# A nanobody against an actinomycete flavin reductase

The surface covered by this nanobody was a patch of threonine-rich β-strands, bordered by loops and a short piece of helix, on a flavin reductase family protein from Actinomycetes. All structures were computed, and every statement about binding is a prediction drawn from a modeled interface rather than a measurement.

Target sequence: MTVVRPIIDPALLRSVAGRFPTGVTVITTTTSTGPAGFTCQSFTSLSLDPPLIAFNVSRSSDTWPLVREAGTFCVNVLAADQQDTASAFARRHTDRFAGIPYSCLLGNGSPRLSGATAWLEATVDGTYAGGDHLIVIGRVTAAIAGEREEALLFHRGAYGSTGSEAEGLRRAG

Starting nanobody: EVQLVESGGGLVQAGESLRLSCAASGSNLRINFMGWYRQPPGKQREGVAAIIRVGITMYAESVKGRFAISKANAKNTVYLQMNSLRPEDTAVYYCKVVSRNGAYWGQGTQVTVSS

Computed backbone of the complex, before any changes:
Amino acid sequence: MTVVRPIIDPALLRSVAGRFPTGVTVITTTTSTGPAGFTCQSFTSLSLDPPLIAFNVSRSSDTWPLVREAGTFCVNVLAADQQDTASAFARRHTDRFAGIPYSCLLGNGSPRLSGATAWLEATVDGTYAGGDHLIVIGRVTAAIAGEREEALLFHRGAYGSTGSEAEGLRRAG
Amino acid sequence: EVQLVESGGGLVQAGESLRLSCAASGSNLRINFMGWYRQPPGKQREGVAAIIRVGITMYAESVKGRFAISKANAKNTVYLQMNSLRPEDTAVYYCKVVSRNGAYWGQGTQVTVSS
């Protein structure tokens, strides 16, 4: 029997790719048994016209099938002080919504988690294979800025946050 | 592209009932959310009731027990049964539909409840 050796070790890939900092989101939806959601750091904007976003979800996700069935979801862009929310929606087999305020009537029926820096409401537009993940394309139906300006970050396996709104960013062009 | 036709508004006395309907049409229509919103005179638009594709209904607290939302999937039509109407229910009522391709609003129907 020939042993097949991986060219890229999964732990190495995770470590190196984690040097790219990301924001942190929670993807929420409403199911027949109540609200559902999961923490997602792979959110990205994709297209302005049509208005598209994307995220990657593990094929083993217990929550993605619920989002697919609902057809609608909300991307909750977490604020700097929402690390505990990020952790709650990353844990399995718990009541992820316990103690987390949200509302559903605004928009498409998906929970908008209170205190987020932004909300993007979307419908599932399509999915594509990506190895042990799916690439999910969402079509944005509403985009709302929250009052919290500072965002939660994920970098090198740890949570961080943006600095003051005066730090570092310049308009392109 | 989705087109919405709202009907059923009018003038009624307090305690009476009205039934609003909103029919959605368009090619390749897949509706994930249908809802009713209202804008009372001089106030901001507020959510009233909604139904999502998996069949869950949602209601504003002020209308629970008096209003009932339902849909006829074969007709892509959502209904709002409004019972025990009060003067504070006076508003322009708007249908909202979220399909795969976007969110769409009806042009609104007036409901006036006199005391």

Residues are numbered sequentially along each chain, without an antibody numbering scheme. Every substitution was made in the binder, and each mutant was built on and compared with the template, meaning the best design up to that point.

In the starting model, the binder's F33, Y37, M58 and K96 met the target loop running from C104 to G109. The rest of the CDR2 contacts lay around the target's T30, S32, R68 and E69. From CDR1, N32 rested on the target's G71 and T72, while R100 in CDR3 reached the target's T123 and D125.

## Contacts across the three CDRs

The F33N/I52N mutant was predicted to bind far less strongly than the template. F33 had lain against the target's G107, N108 and G109, and I52 against its T30. With asparagine at both positions, the model could not place the binder reliably. Exchanging two hydrophobic side chains for small amides probably removed useful packing, although their shares of the loss could not be separated.

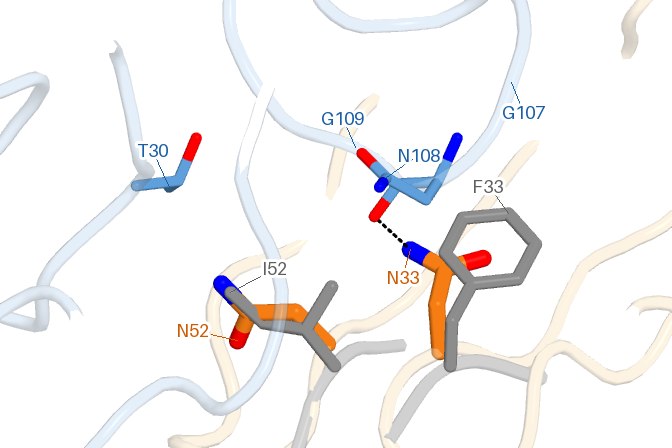
F33N/I52N beside the target's T30 and G107–G109, with old side chains in gray, new ones in orange and target residues in blue. In every panel, a dashed line is a polar contact in that particular model; the text goes by what most predictions agree on, which may be fewer bonds.

When R53M/Y59W was introduced, predicted binding declined sharply. R53 had hydrogen-bonded to the backbone of the target's R68 and E69, whereas Y59 only grazed the target's L105. The mutant had no dependable binding pose. Methionine cannot donate arginine's hydrogen bonds, which offered one explanation, but the bulky tryptophan may also have contributed.

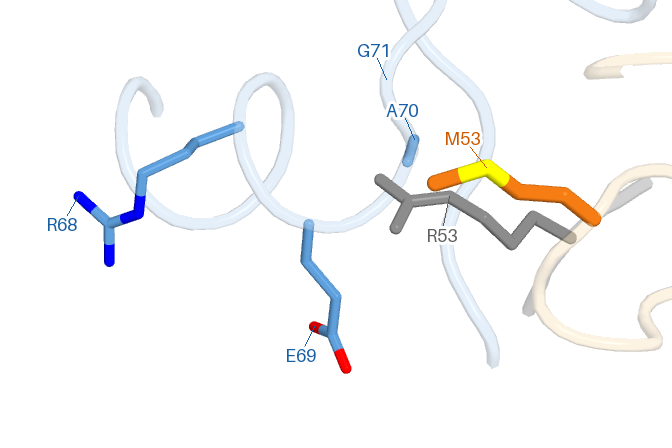
R53M beside the target's R68, E69, A70 and G71.

With N32D/R100Y in place, the binder was expected to bind much worse. D32 kept the contact with the target's T72 but lost G71. Y100 preserved the main-chain hydrogen bond to the target's T123, but lost both the packing on D125 and the hydrogen bond to its backbone. The pair also removed a positive charge and added a negative one, which may have been unfavorable near the target's acidic E69 and D125.

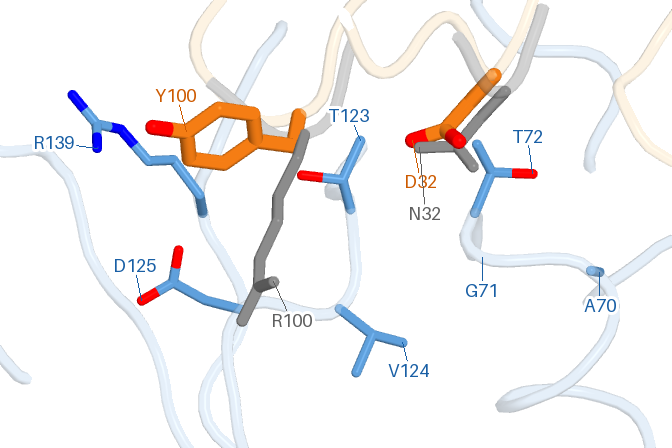
N32D/R100Y with the target's A70–T72, T123–D125 and R139.

## CDR2 and its CDR1 neighbors

Carrying Y59F, the nanobody was predicted to be a stronger binder than the template. The substitution removed only a hydroxyl group, and the ring remained at the fringe of the target's L105. The neighboring binder residue M58 even lost its packing on L105, so the contacts did not explain the gain. Y59F was carried forward into the new template.

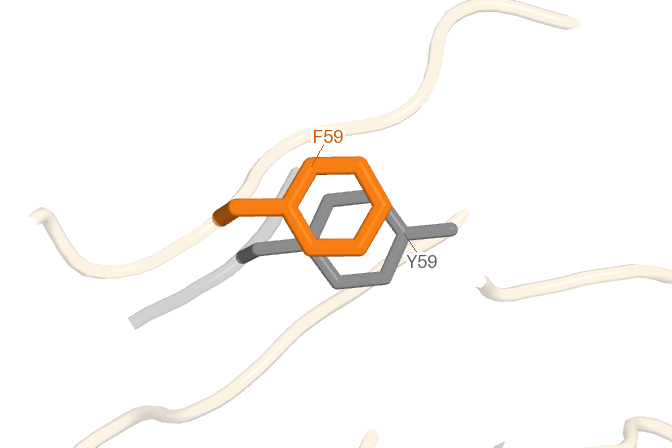
Y59F, with no target residue near enough to be drawn.

As a result of F33P/I56S, predicted affinity fell steeply. In this template, F33 had covered the target's N108 and G109, and I56 had leaned on the target's S32. No convincing pose emerged for the mutant. Both replacements offered less nonpolar surface, and proline might also have distorted the end of CDR1.

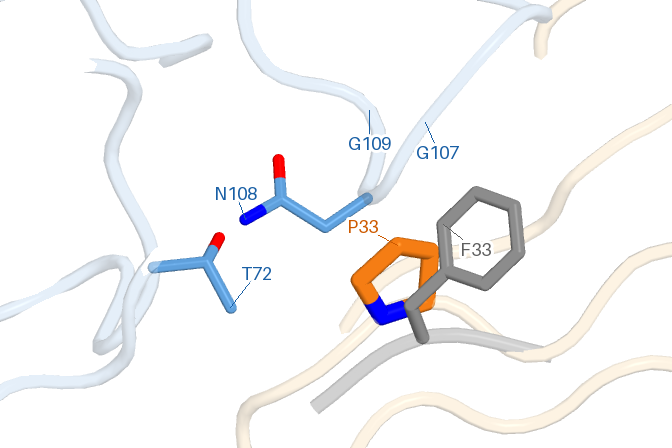
F33P, overlaid on the template's pose, with the target's T72 and G107–G109.

Against the template, R53D lost heavily on predicted affinity. Arginine had supplied a hydrogen bond to the backbone of the target's E69, and with aspartate the binder's placement became uncertain. A short carboxylate cannot donate to a backbone carbonyl and could be repelled by the glutamate nearby. This single substitution showed that position 53 mattered in its own right.

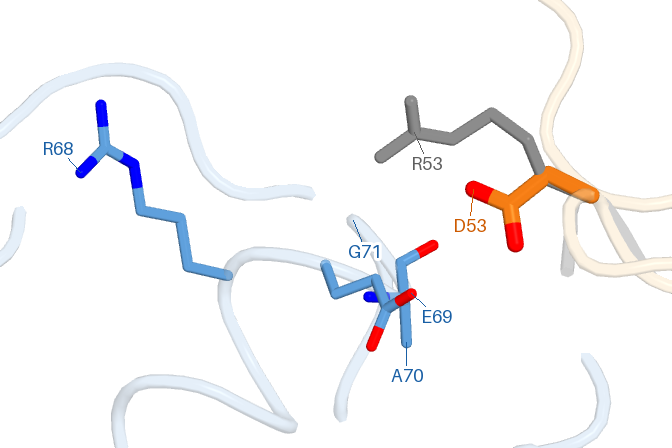
R53D, overlaid on the template's pose, beside the target's R68–G71.

The F33L mutant was predicted to bind far more weakly than the template. The phenyl ring had rested on the target's N108 and G109, and leucine left the complex without a well-defined pose. Hydrophobicity alone was evidently insufficient. Glycine leaves a loop's backbone exposed, and a flat ring probably covered that surface better than a branched side chain could.

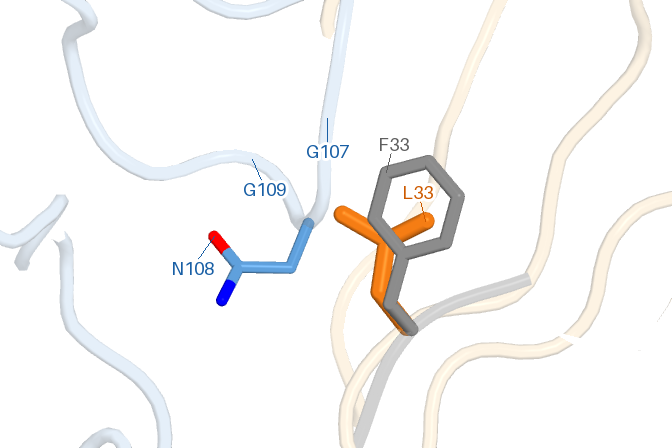
F33L, overlaid on the template's pose, against the target's G107–G109.

When V54A was introduced, modeled binding declined. Valine had touched the target's T31 and E69, while alanine made no consistent contact with the target. Removing two methyl groups apparently left the side chain too short to bridge those residues.

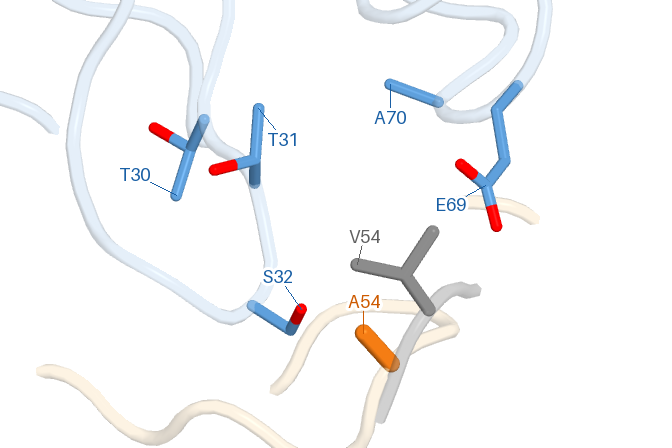
V54A with the target's T30–S32, E69 and A70.

With R53Y in place, the binder was expected to bind far worse. Tyrosine only brushed the target's E69 and A70, and the hydrogen bond to the E69 backbone disappeared. New packing of the binder's I56 on the target's T31, and of its V98 on the target's T141, did not compensate. Since a neutral ring also fared badly, repulsion could not be the whole story at position 53, and the missing hydrogen bond was the likelier common cause.

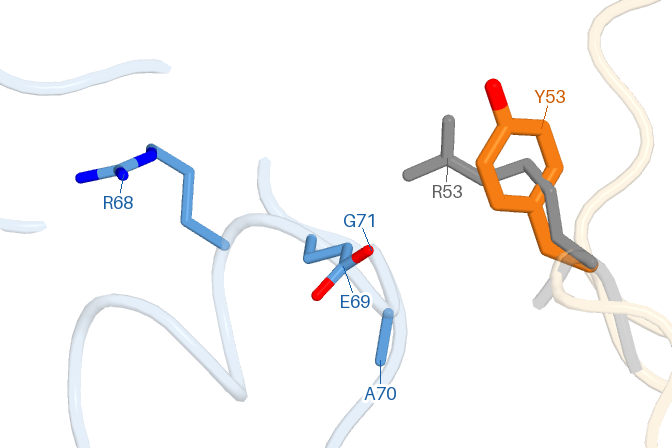
R53Y beside the target's R68–G71.

## CDR1 and the threonine-rich strands

Carrying N32Y/S99D, the nanobody was predicted to bind more tightly than the template. N32 had by then touched only the target's T72, whereas Y32 spread across G71, T72 and T123. D99 stayed peripheral, skimming the target's T123 and T141, and the binder's M58 regained the target's L105. The wider reach of the ring was a plausible source of the gain, but neither substitution was tested alone. Both entered the template.

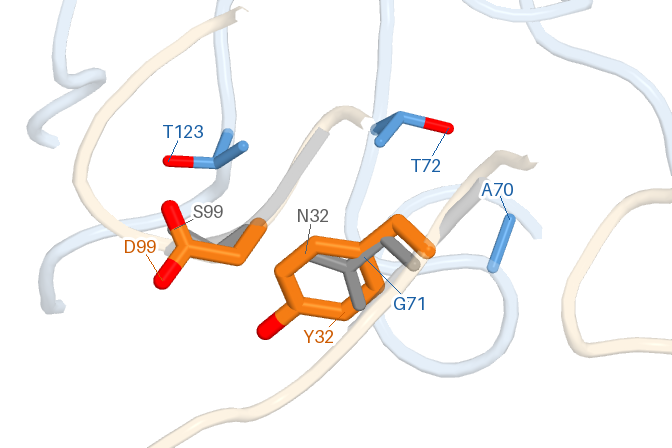
N32Y/S99D with the target's A70–T72 and T123.

As a result of Y32R/R53Y, computed affinity dropped greatly. R32 kept the target's T72 and formed a hydrogen bond to its E69 backbone, but gave up G71 and T123. Y53 lost its own bond to E69 and rested on A70. Elsewhere, the binder's N101 gained a main-chain hydrogen bond to the target's R139, while V54, I56 and V98 lost contact with the target's T31, T30 and N108, respectively. Reaching E69 from another position thus did not rescue a design lacking R53 and Y32.

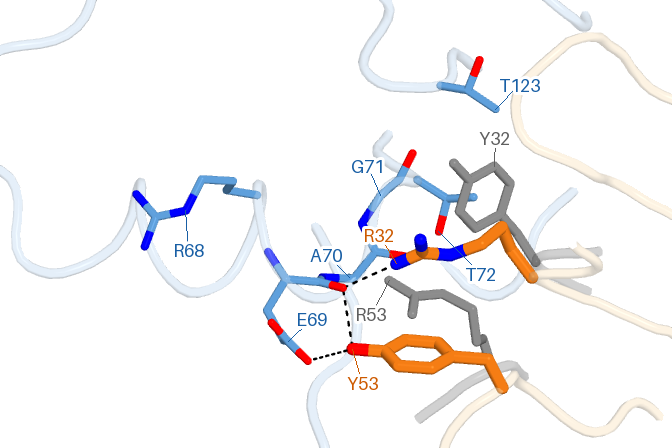
Y32R/R53Y with the target's R68–T72 and T123.

Against the template, Y32L/F33M lost by a wide margin on predicted affinity. L32 touched the same target residues as tyrosine had, G71, T72 and T123. M33, however, retained only N108 of the target's G107–G109 stretch, losing both glycines. That pointed toward position 33, consistent with F33L, although a cost from leucine at 32 could not be excluded.

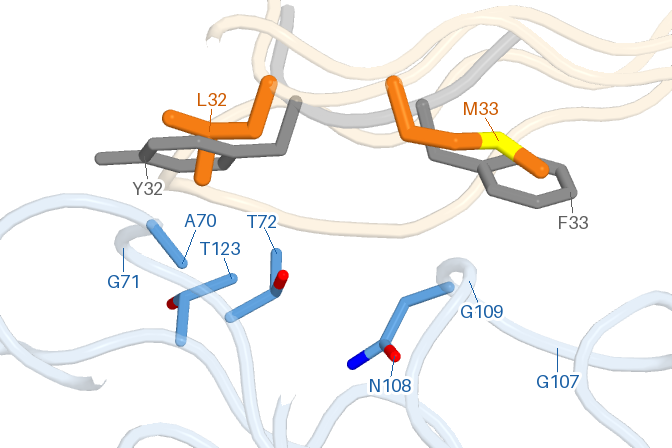
Y32L/F33M with the target's A70–T72, G107–G109 and T123.

## Around the target's C104–G109 loop and T30

The I52V/V98I mutant was predicted to bind more strongly than the template. The shorter V52 no longer packed on the target's T30, lying just within reach of it and of N108 and G109. The longer I98 rested on the target's N108 as valine had, and the binder's V54 gained contact with the target's E69. Moving a methyl group's worth of bulk may have improved the fit, but the contacts did not establish which substitution helped. Both were kept in the template.

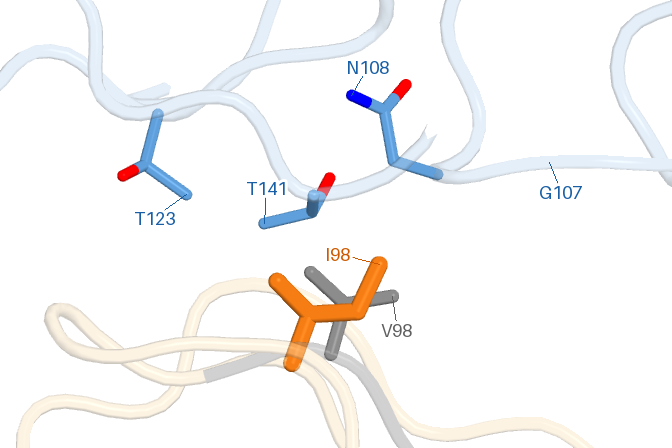
V98I with the target's G107, N108, T123 and T141.

When M58I/N101S was introduced, predicted binding weakened. M58 had spanned the target's T30, C104 and G109, while I58 kept the latter two and exchanged T30 for L105. S101 remained only loosely near the target's R139, without the main-chain hydrogen bond N101 had made. Because that bond came from the backbone, its loss suggested a shift in CDR3. Either this or the shorter reach of isoleucine could have accounted for the decline.

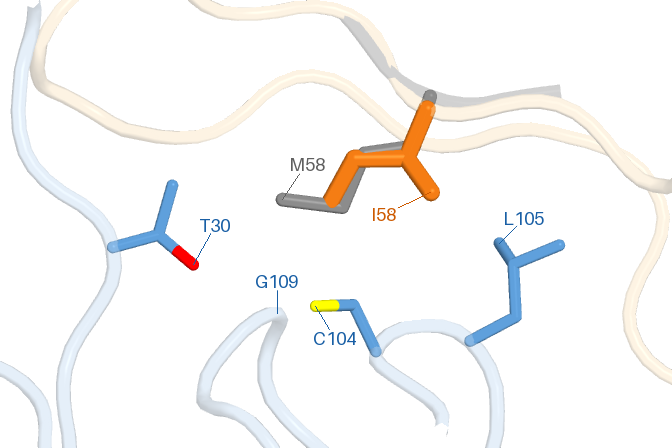
M58I with the target's T30, C104, L105 and G109.

With I98P in place, the binder was expected to bind far worse. Isoleucine had rested on the target's N108, and the proline mutant could not be positioned with confidence. Valine and isoleucine, both accommodated here, favor an extended backbone. Proline lacks an amide hydrogen and restricts the chain, so it may have disturbed the base of CDR3 as well as the local packing.

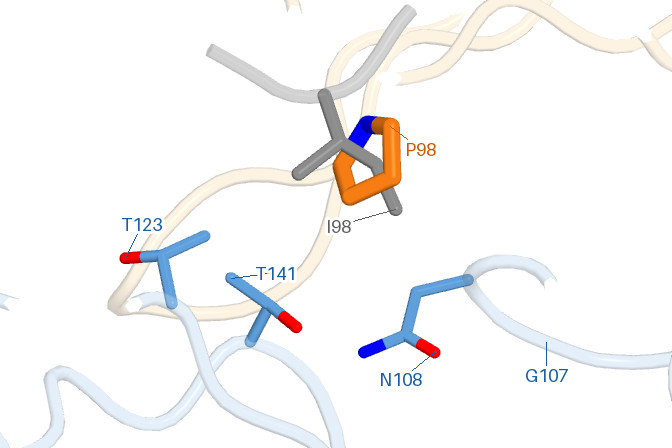
I98P, overlaid on the template's pose, with the target's G107, N108, T123 and T141.

Carrying F33N/I56N, the nanobody was predicted to be a much weaker binder than the template. N33 touched the target's N108 and hydrogen-bonded to its backbone, but lost G107 and G109. N56 kept the target's T30, lost S32 and bonded to the T31 backbone. The binder's K96 also lost its hydrogen bond to the target's G107. The new polar contacts apparently could not repay the lost packing and that broken bond.

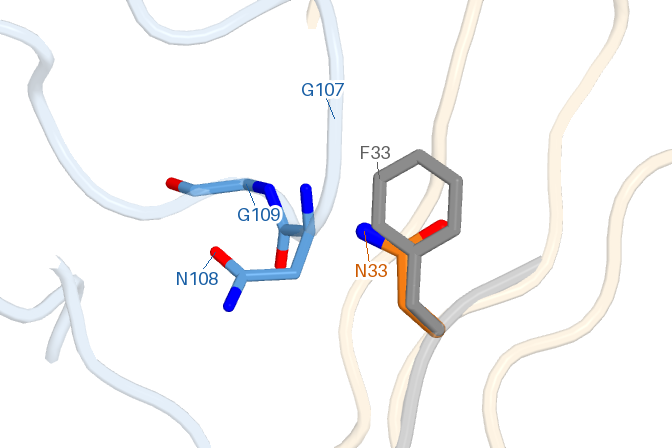
F33N against the target's G107–G109.

As a result of V54Y, modeled affinity decreased. Valine had nestled among the target's T31, S32 and E69, whereas tyrosine retained only E69. Together with V54A, this suggested a site of limited size, which alanine underfilled and an aromatic ring could not occupy properly.

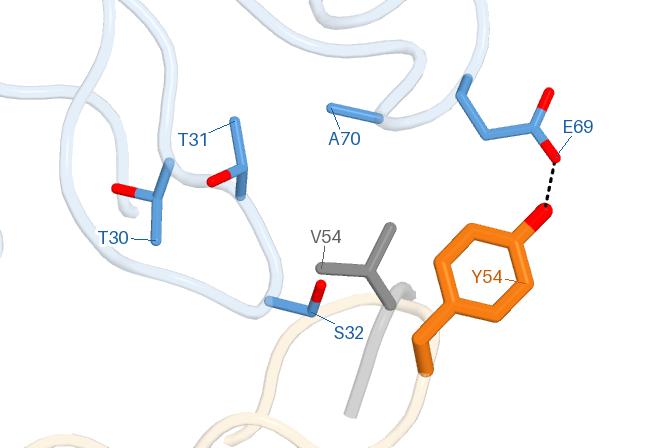
V54Y with the target's T30–S32, E69 and A70.

## The final interface

The best design combined N32Y, I52V, Y59F, V98I and S99D. It had a confidently modeled interface and was predicted to bind far better than the starting nanobody.

Final nanobody: EVQLVESGGGLVQAGESLRLSCAASGSNLRIYFMGWYRQPPGKQREGVAAIVRVGITMFAESVKGRFAISKANAKNTVYLQMNSLRPEDTAVYYCKVIDRNGAYWGQGTQVTVSS

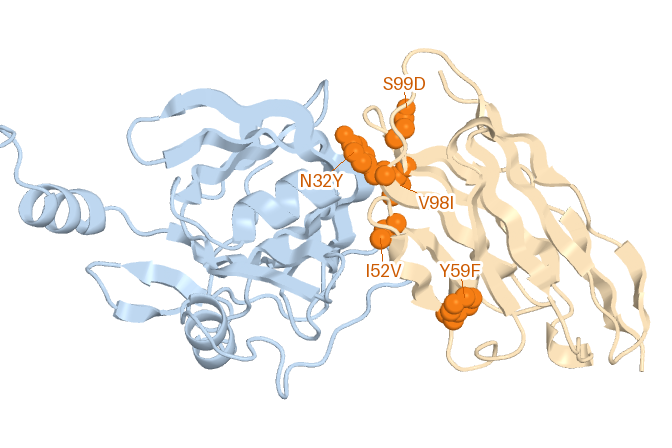
The final complex, with the target in pale blue, the binder in pale orange and side chains differing from the start as orange spheres.

The predictions favored a binder that covered the target's G107–G109 with a flat aromatic ring, supplied by F33, and reached the target's E69 backbone with a long hydrogen-bond donor, supplied by R53. Every mutant altering either position fared far worse. The binder's Y37 and K96 bonded to the target's backbone at L105 and G107, although neither was tested by substitution.

Around these, the models favored compact valine at binder position 54, against the target's T31, S32 and E69, and a β-branched hydrophobic residue at 98, against the target's N108. Support was less direct for Y32 across the target's G71, T72 and T123, I56 on its T30 and S32, M58 between its T30 and C104–G109 loop, and the N101 backbone at its R139, because those positions changed only in pairs. Phenylalanine was preferred to tyrosine at 59 for no evident structural reason.

The predictions argued against aliphatic or polar replacements for F33, acidic or aromatic replacements for R53, a much smaller or larger residue at 54, and proline at 98. They also gave no support to trading close nonpolar packing for extra hydrogen bonds on this surface.